Target, a PqqD family protein from Nocardioides, possibly a single domain of it: MTALARRTSVLHVGDAARVVLLDLDDAAHPPRILTGPAAEIWAAVDGRRSLADVTQEVAEAFGAPVDEVADDVSAFVATLLREGLLQEVA

Starting binder, a 114-residue nanobody: QVQLVESGGGLVQVGGSLRLSCVVSGSFFYLFTIGWYRQAPGKRREMVADIDARGNANYAGSVKGRFTISRDNAKKTSYLQMNNVKPEDTGVYYCRLEVLPSYWGQGTQVTVSS

The site is mostly helical, with hydrophobic side chains lying beside the acidic Asp72. In the starting design, CDR1 makes most of the contacts: binder residues Phe28, Tyr30 and Leu31 hydrogen-bond through their backbone to target Asp72, while Phe32 rests on target Pro37, Ala38 and Phe76. CDR2 touches target Ala61 and Phe62, and CDR3 meets Phe76 and the strand residue Arg32.

All structures and binding outcomes here are computed, not measured. Numbering is sequential along each chain and follows no antibody scheme. Each trial makes one or more swaps in the parent, the best design up to that point.

The F28R variant is compared with the parent, and its predicted binding is far worse. Binder Phe28 lies against target Ala75 and Phe76, whereas the arginine variant has no reliable pose. A flexible, charged side chain is probably a poor substitute for a ring on this nonpolar patch.

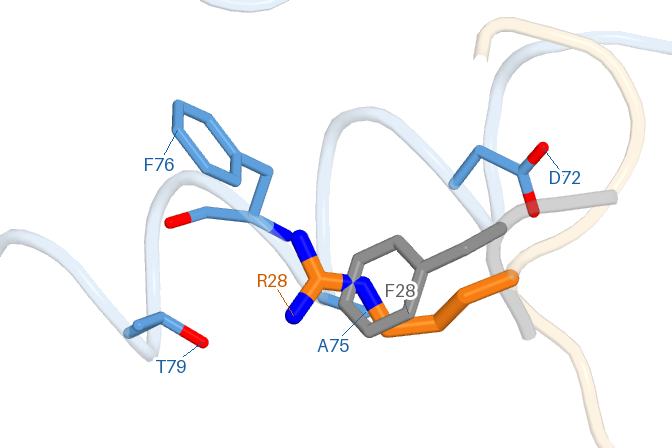
F28R laid onto the parent's pose near target Asp72, Ala75, Phe76 and Thr79, with the old side chain gray, the new one orange and target residues blue. In every panel, a dashed line is a polar contact in that particular model; only those that persist from model to model count as bonds in the text.

With F28A+V99A, the binder is expected to hold the target far less firmly. Phe28 in CDR1 and Val99 in CDR3 both touch target Phe76, and with both trimmed, no convincing complex forms. Lost cover over that ring is a plausible cause, though the two swaps cannot be separated.

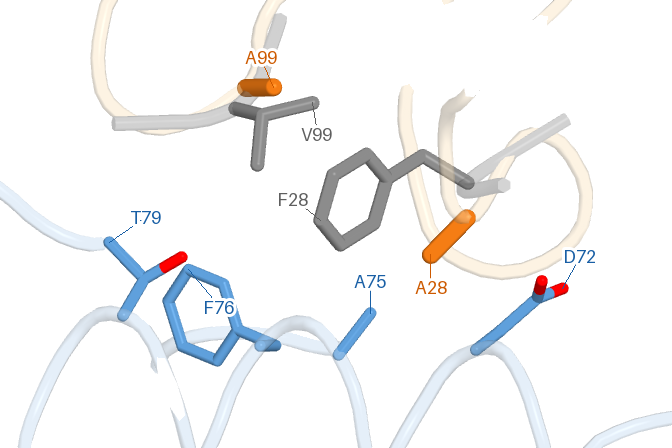
F28A+V99A beside target Asp72, Ala75, Phe76 and Thr79.

L31D+A53P is predicted to weaken binding greatly, leaving the pose uncertain. Binder Leu31 contacts target Pro37, Val69 and Asp72, while Ala53 in CDR2 has no steady contact. Aspartate would bring negative charge into a greasy spot next to another carboxylate, and proline could distort CDR2. Either might be responsible.

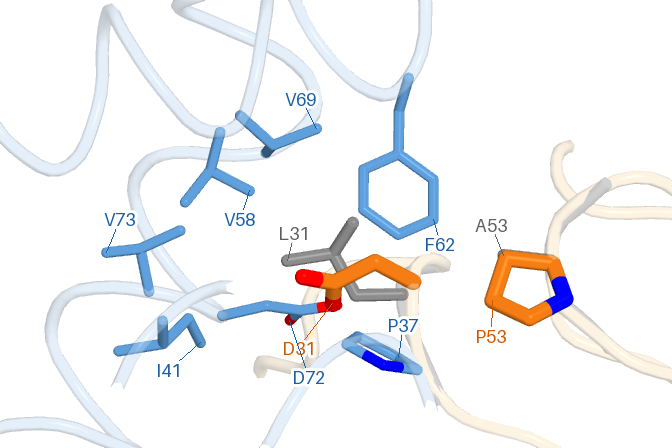
L31D+A53P laid onto the parent's pose, with target Pro37, Phe62, Val69 and Asp72 among the residues drawn.

For F28G, predicted binding is far worse than the parent's, and the binder cannot be placed with confidence. Glycine could still form the backbone bond to target Asp72, but it offers no side chain to Ala75 and Phe76 and loosens the loop. Taken with the arginine result, this suggests that position 28 needs hydrophobic bulk.

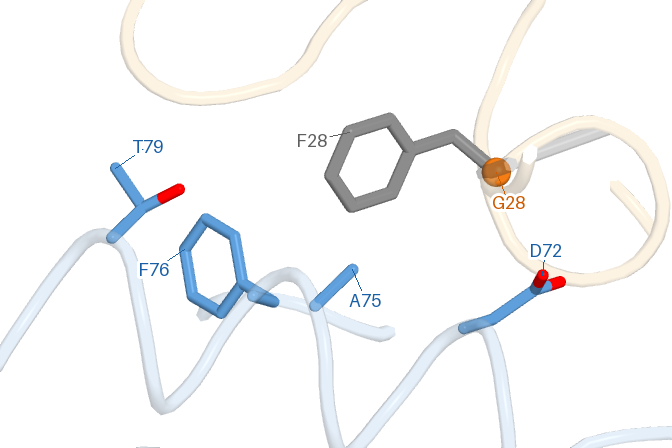
F28G near target Asp72, Ala75, Phe76 and Thr79.

With F32L, the modelled hold on the target is much weaker. The contacts of binder Phe32 with target Pro37, Ala38 and Phe76 give way to an uncertain pose. Leucine is hydrophobic too, so the size or flat face of the ring seems to matter.

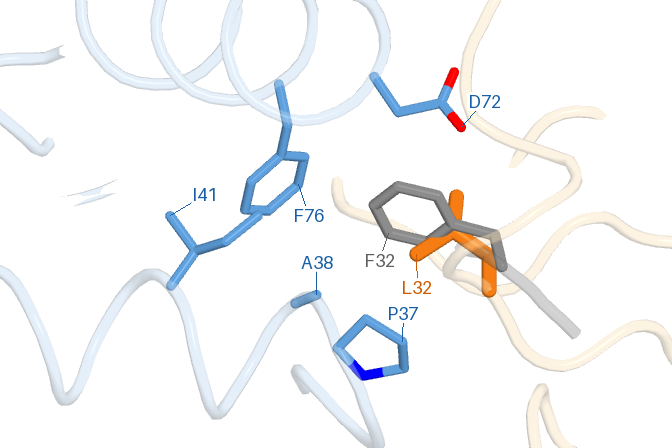
F32L among target Pro37, Ala38, Ile41, Asp72 and Phe76.

F32R is predicted to weaken binding sharply, again without a dependable pose. Although target Asp72 is nearby, the binder's ring occupies a nonpolar spot around Pro37 and Ala38, where arginine would likely fit badly and have to shed water from its charge.

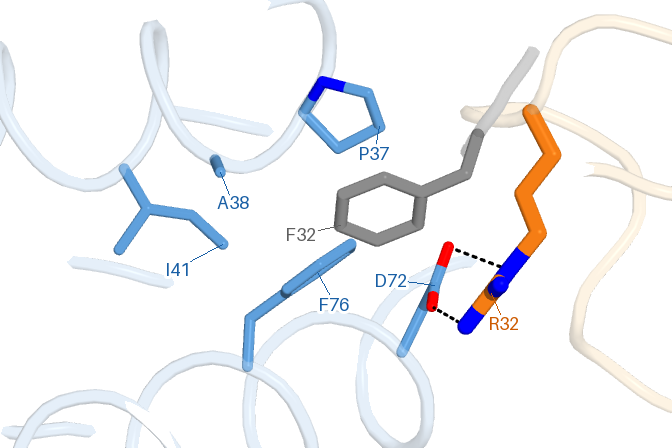
F32R among target Pro37, Ala38, Ile41, Asp72 and Phe76.

Set against the parent, Y30W+L31Y has far worse predicted binding and no settled pose. Both original CDR1 residues touch target Asp72 and bond to it through their backbone, and Leu31 also meets Pro37 and Val69. Larger, rigid side chains may crowd the loop off this anchor, but neither swap can be singled out.

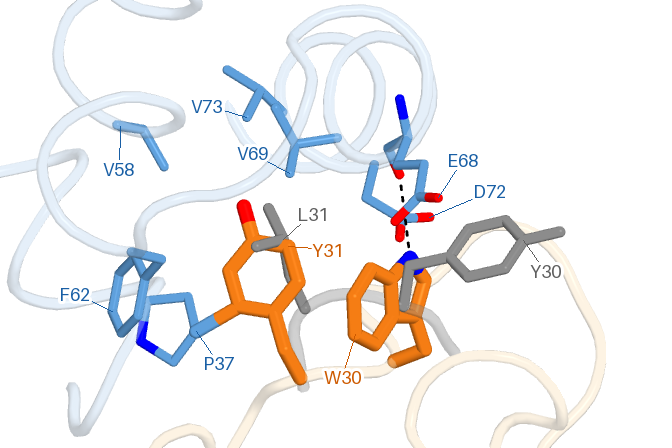
Y30W+L31Y, with target Pro37, Phe62, Glu68, Val69 and Asp72 among the residues drawn.

With F32T, the binder is expected to grip far less firmly, and its placement is unclear. Threonine is short and partly polar, and probably cannot span target Pro37, Ala38 and Phe76 as phenylalanine does. Like leucine and arginine, it lacks the aromatic face.

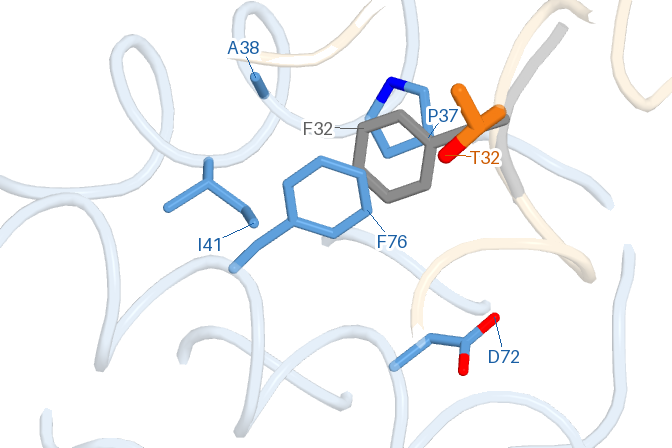
F32T among target Pro37, Ala38, Ile41, Asp72 and Phe76.

L31M improves predicted binding. Binder Met31 keeps leucine's contacts with target Pro37, Val69 and Asp72, including the backbone bond, and also reaches Phe62 and Val73. Its longer, unbranched side chain seems to fill this hydrophobic recess more fully. Elsewhere, binder Ser27 gains a hydrogen bond to target Asp71, and Arg54 gains one to the backbone of Phe62. L31M is carried forward.

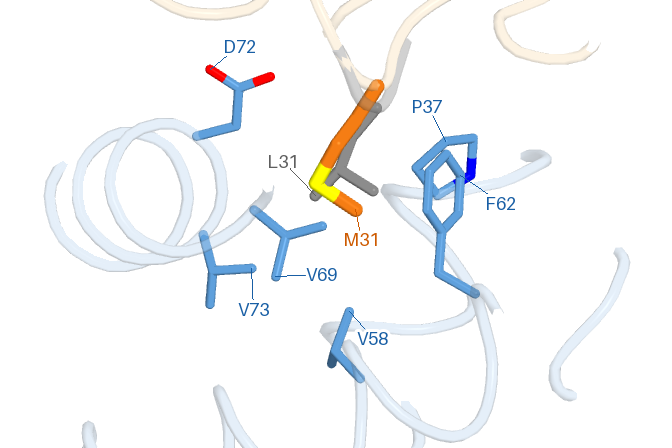
L31M among target Pro37, Val58, Phe62, Val69, Asp72 and Val73.

The A53R variant is computed to bind worse than the new parent. Binder Ala53 now rests on target Phe62, and arginine keeps that contact while adding a hydrogen bond to the same residue's backbone. The contacts alone do not explain the loss; confining a long, charged side chain may cost more than the bond returns.

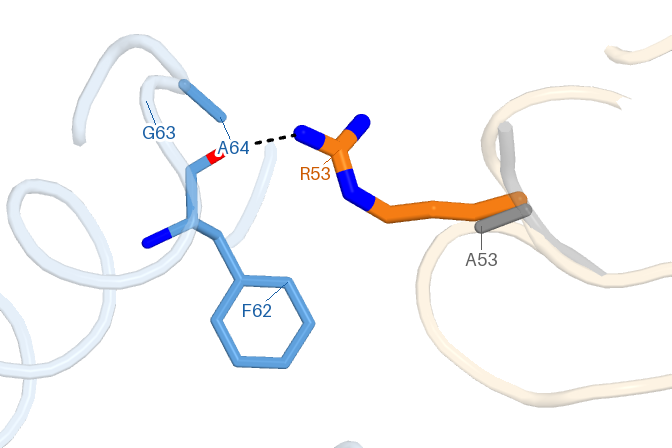
A53R beside target Phe62, Gly63 and Ala64.

With F32E+R54N, the predicted hold is far weaker, and no trustworthy pose emerges. Glutamate replaces the binder's ring on target Pro37, Ala38 and Phe76 with a negative charge near Asp72, while asparagine shortens the CDR2 residue that bonds to Phe62. The earlier results at position 32 make F32E the likelier cause, but this pair does not isolate it.

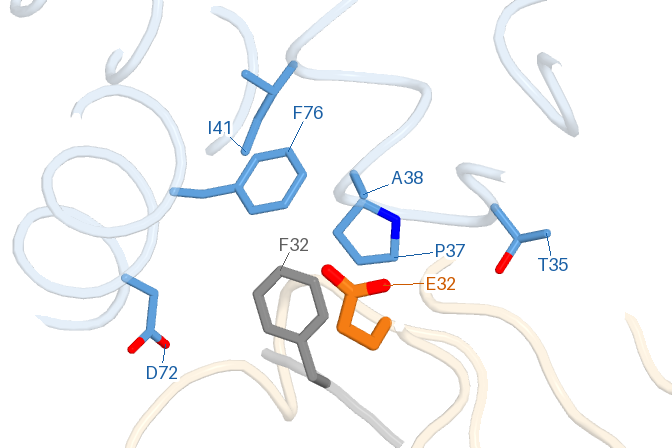
F32E, one of the two swaps, near target Pro37, Ala38, Asp72 and Phe76.

P101Y is predicted to improve binding. Binder Pro101 in CDR3 has no steady contact, whereas tyrosine lies against target Glu83 and hydrogen-bonds to it. A long ring tipped with a hydroxyl suits a carboxylate at the edge of the site. Neighboring Leu100 trades target Leu34 and Phe76 for Thr79, so some loop rearrangement may also contribute. P101Y joins L31M in the parent.

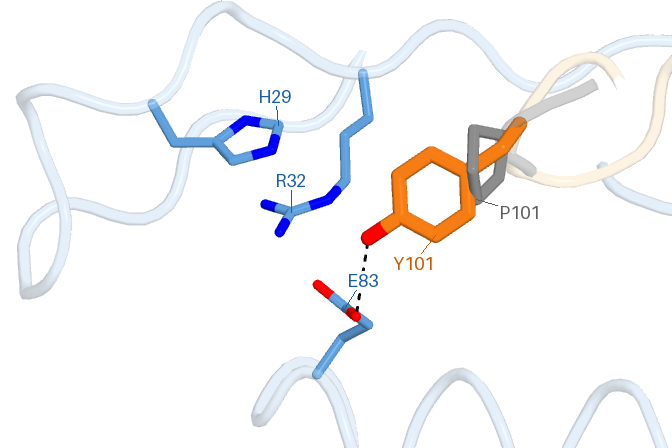
P101Y near target His29, Arg32 and Glu83.

Y30R+T33P is compared with that parent, and its predicted binding is better. Binder Arg30 keeps the backbone bond to target Asp72 and adds a salt bridge to Glu68, which tyrosine cannot make. Position 33 has no steady target contact as either threonine or proline. The charge pair is the visible gain, but proline could also help by stiffening CDR1, so the credit stays shared. Both swaps are kept.

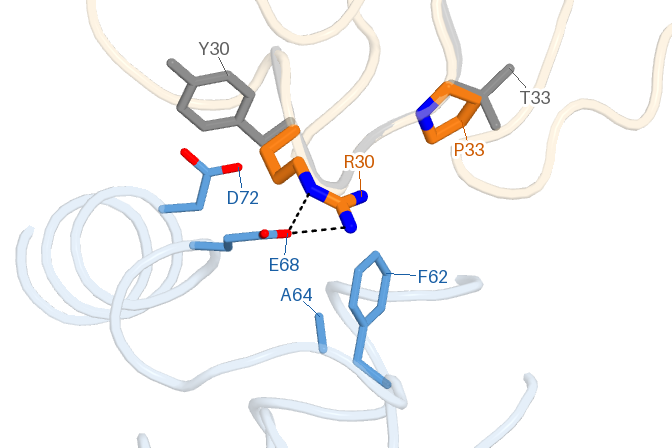
Y30R+T33P near target Phe62, Ala64, Glu68 and Asp72.

With G26V, the binder is expected to hold the target much less firmly, and its pose becomes unreliable. Binder Gly26 has no steady target contact, so lost contacts cannot explain this. Glycine permits backbone angles that valine resists, and CDR1 may need them to present the residues that follow.

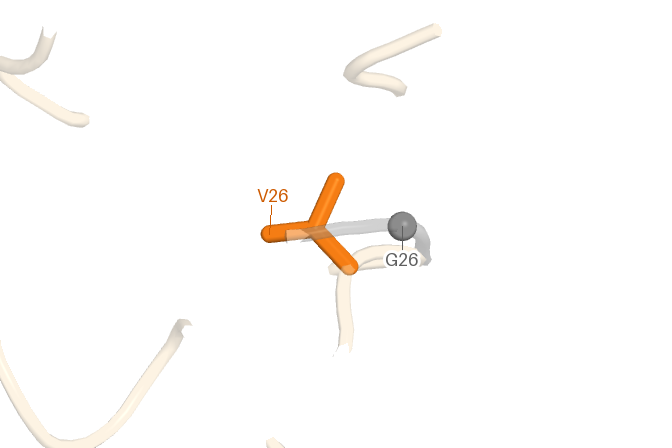
G26V laid onto the parent's pose, with no target residue close enough to be drawn.

V99F weakens predicted binding by a large margin. Binder Phe99 still touches target Phe76, as valine does, but Phe28 loses its packing against Asp72 and Leu100 loses Thr79. Tyr101 gains contact and a hydrogen bond with target His29, apparently without making up the difference. The bigger ring probably pushes its neighbors out of position.

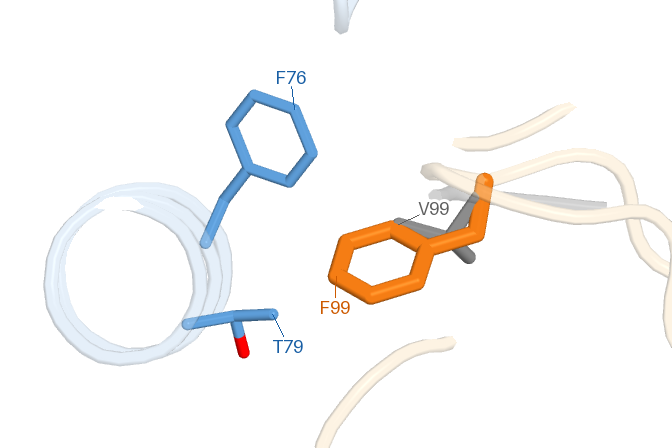
V99F beside target Phe76 and Thr79.

The R30S variant is computed to bind worse than the parent. Serine retains the backbone bond to target Asp72 but loses the salt bridge to Glu68, while binder Pro33 picks up a contact with target Pro37. Since the proline is present in both designs, this supports a contribution from Arg30 itself, most likely through its charge and reach.

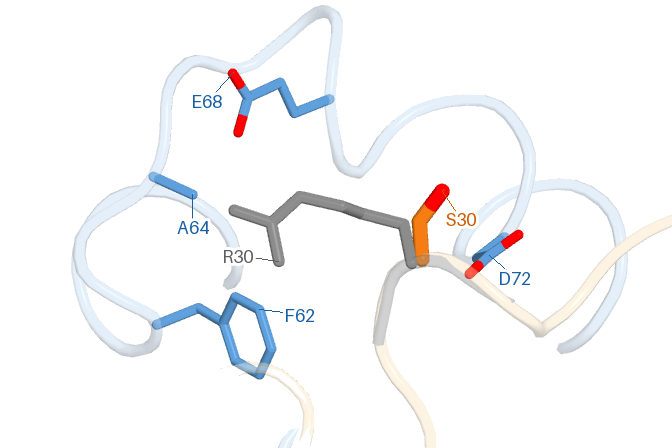
R30S near target Phe62, Ala64, Glu68 and Asp72.

With R54G, the binder is predicted to hold the target about as firmly as before. The hydrogen bond from binder Arg54 to the backbone of target Phe62 disappears, and glycine makes no steady contact. This peripheral bond seems to be worth little, perhaps because water can replace it. The parent stays unchanged.

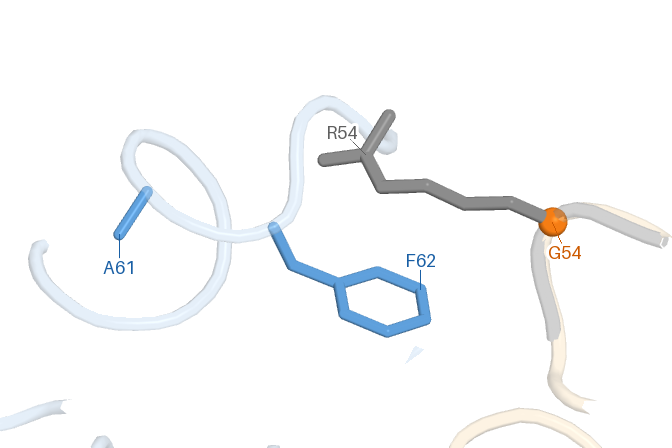
R54G beside target Ala61 and Phe62.

The best design overall carries Y30R+L31M+T33P+P101Y. It is predicted to bind far better than the starting nanobody, and its interface is modelled with confidence.

Final sequence: QVQLVESGGGLVQVGGSLRLSCVVSGSFFRMFPIGWYRQAPGKRREMVADIDARGNANYAGSVKGRFTISRDNAKKTSYLQMNNVKPEDTGVYYCRLEVLYSYWGQGTQVTVSS

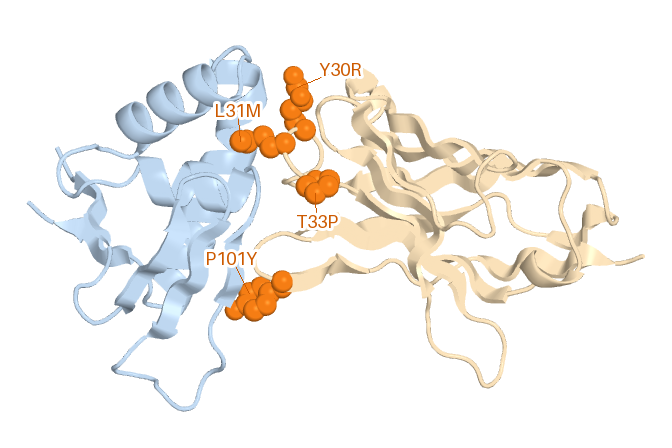
The whole final complex, with the target pale blue, the binder pale orange and the side chains that differ from the start as orange spheres.

The predictions favor a binder whose CDR1 backbone meets target Asp72 at positions 28, 30 and 31, with well-fitted hydrophobic side chains around that anchor. Phenylalanine is preferred at binder position 28, over target Ala75 and Phe76, and at 32, over Pro37 and Ala38. Position 31 does best with a flexible, nonpolar methionine that reaches target Phe62 and Val73, and position 99 with a compact valine against Phe76.

Around that core, the models favor partners for the target's acidic residues: binder Arg30 for Glu68 and Tyr101 for Glu83, with Ser27 also bonding to Asp71. Pro33 is retained, though its own effect is untested, and Arg54 appears dispensable.

The predictions argue against shrinking or charging the binder's phenylalanines at 28 and 32, putting a ring at 99 or an arginine at 53, and giving up Gly26, even though it makes no steady contact. Aspartate and tyrosine at 31 are also suspect, although each was tried only alongside another swap.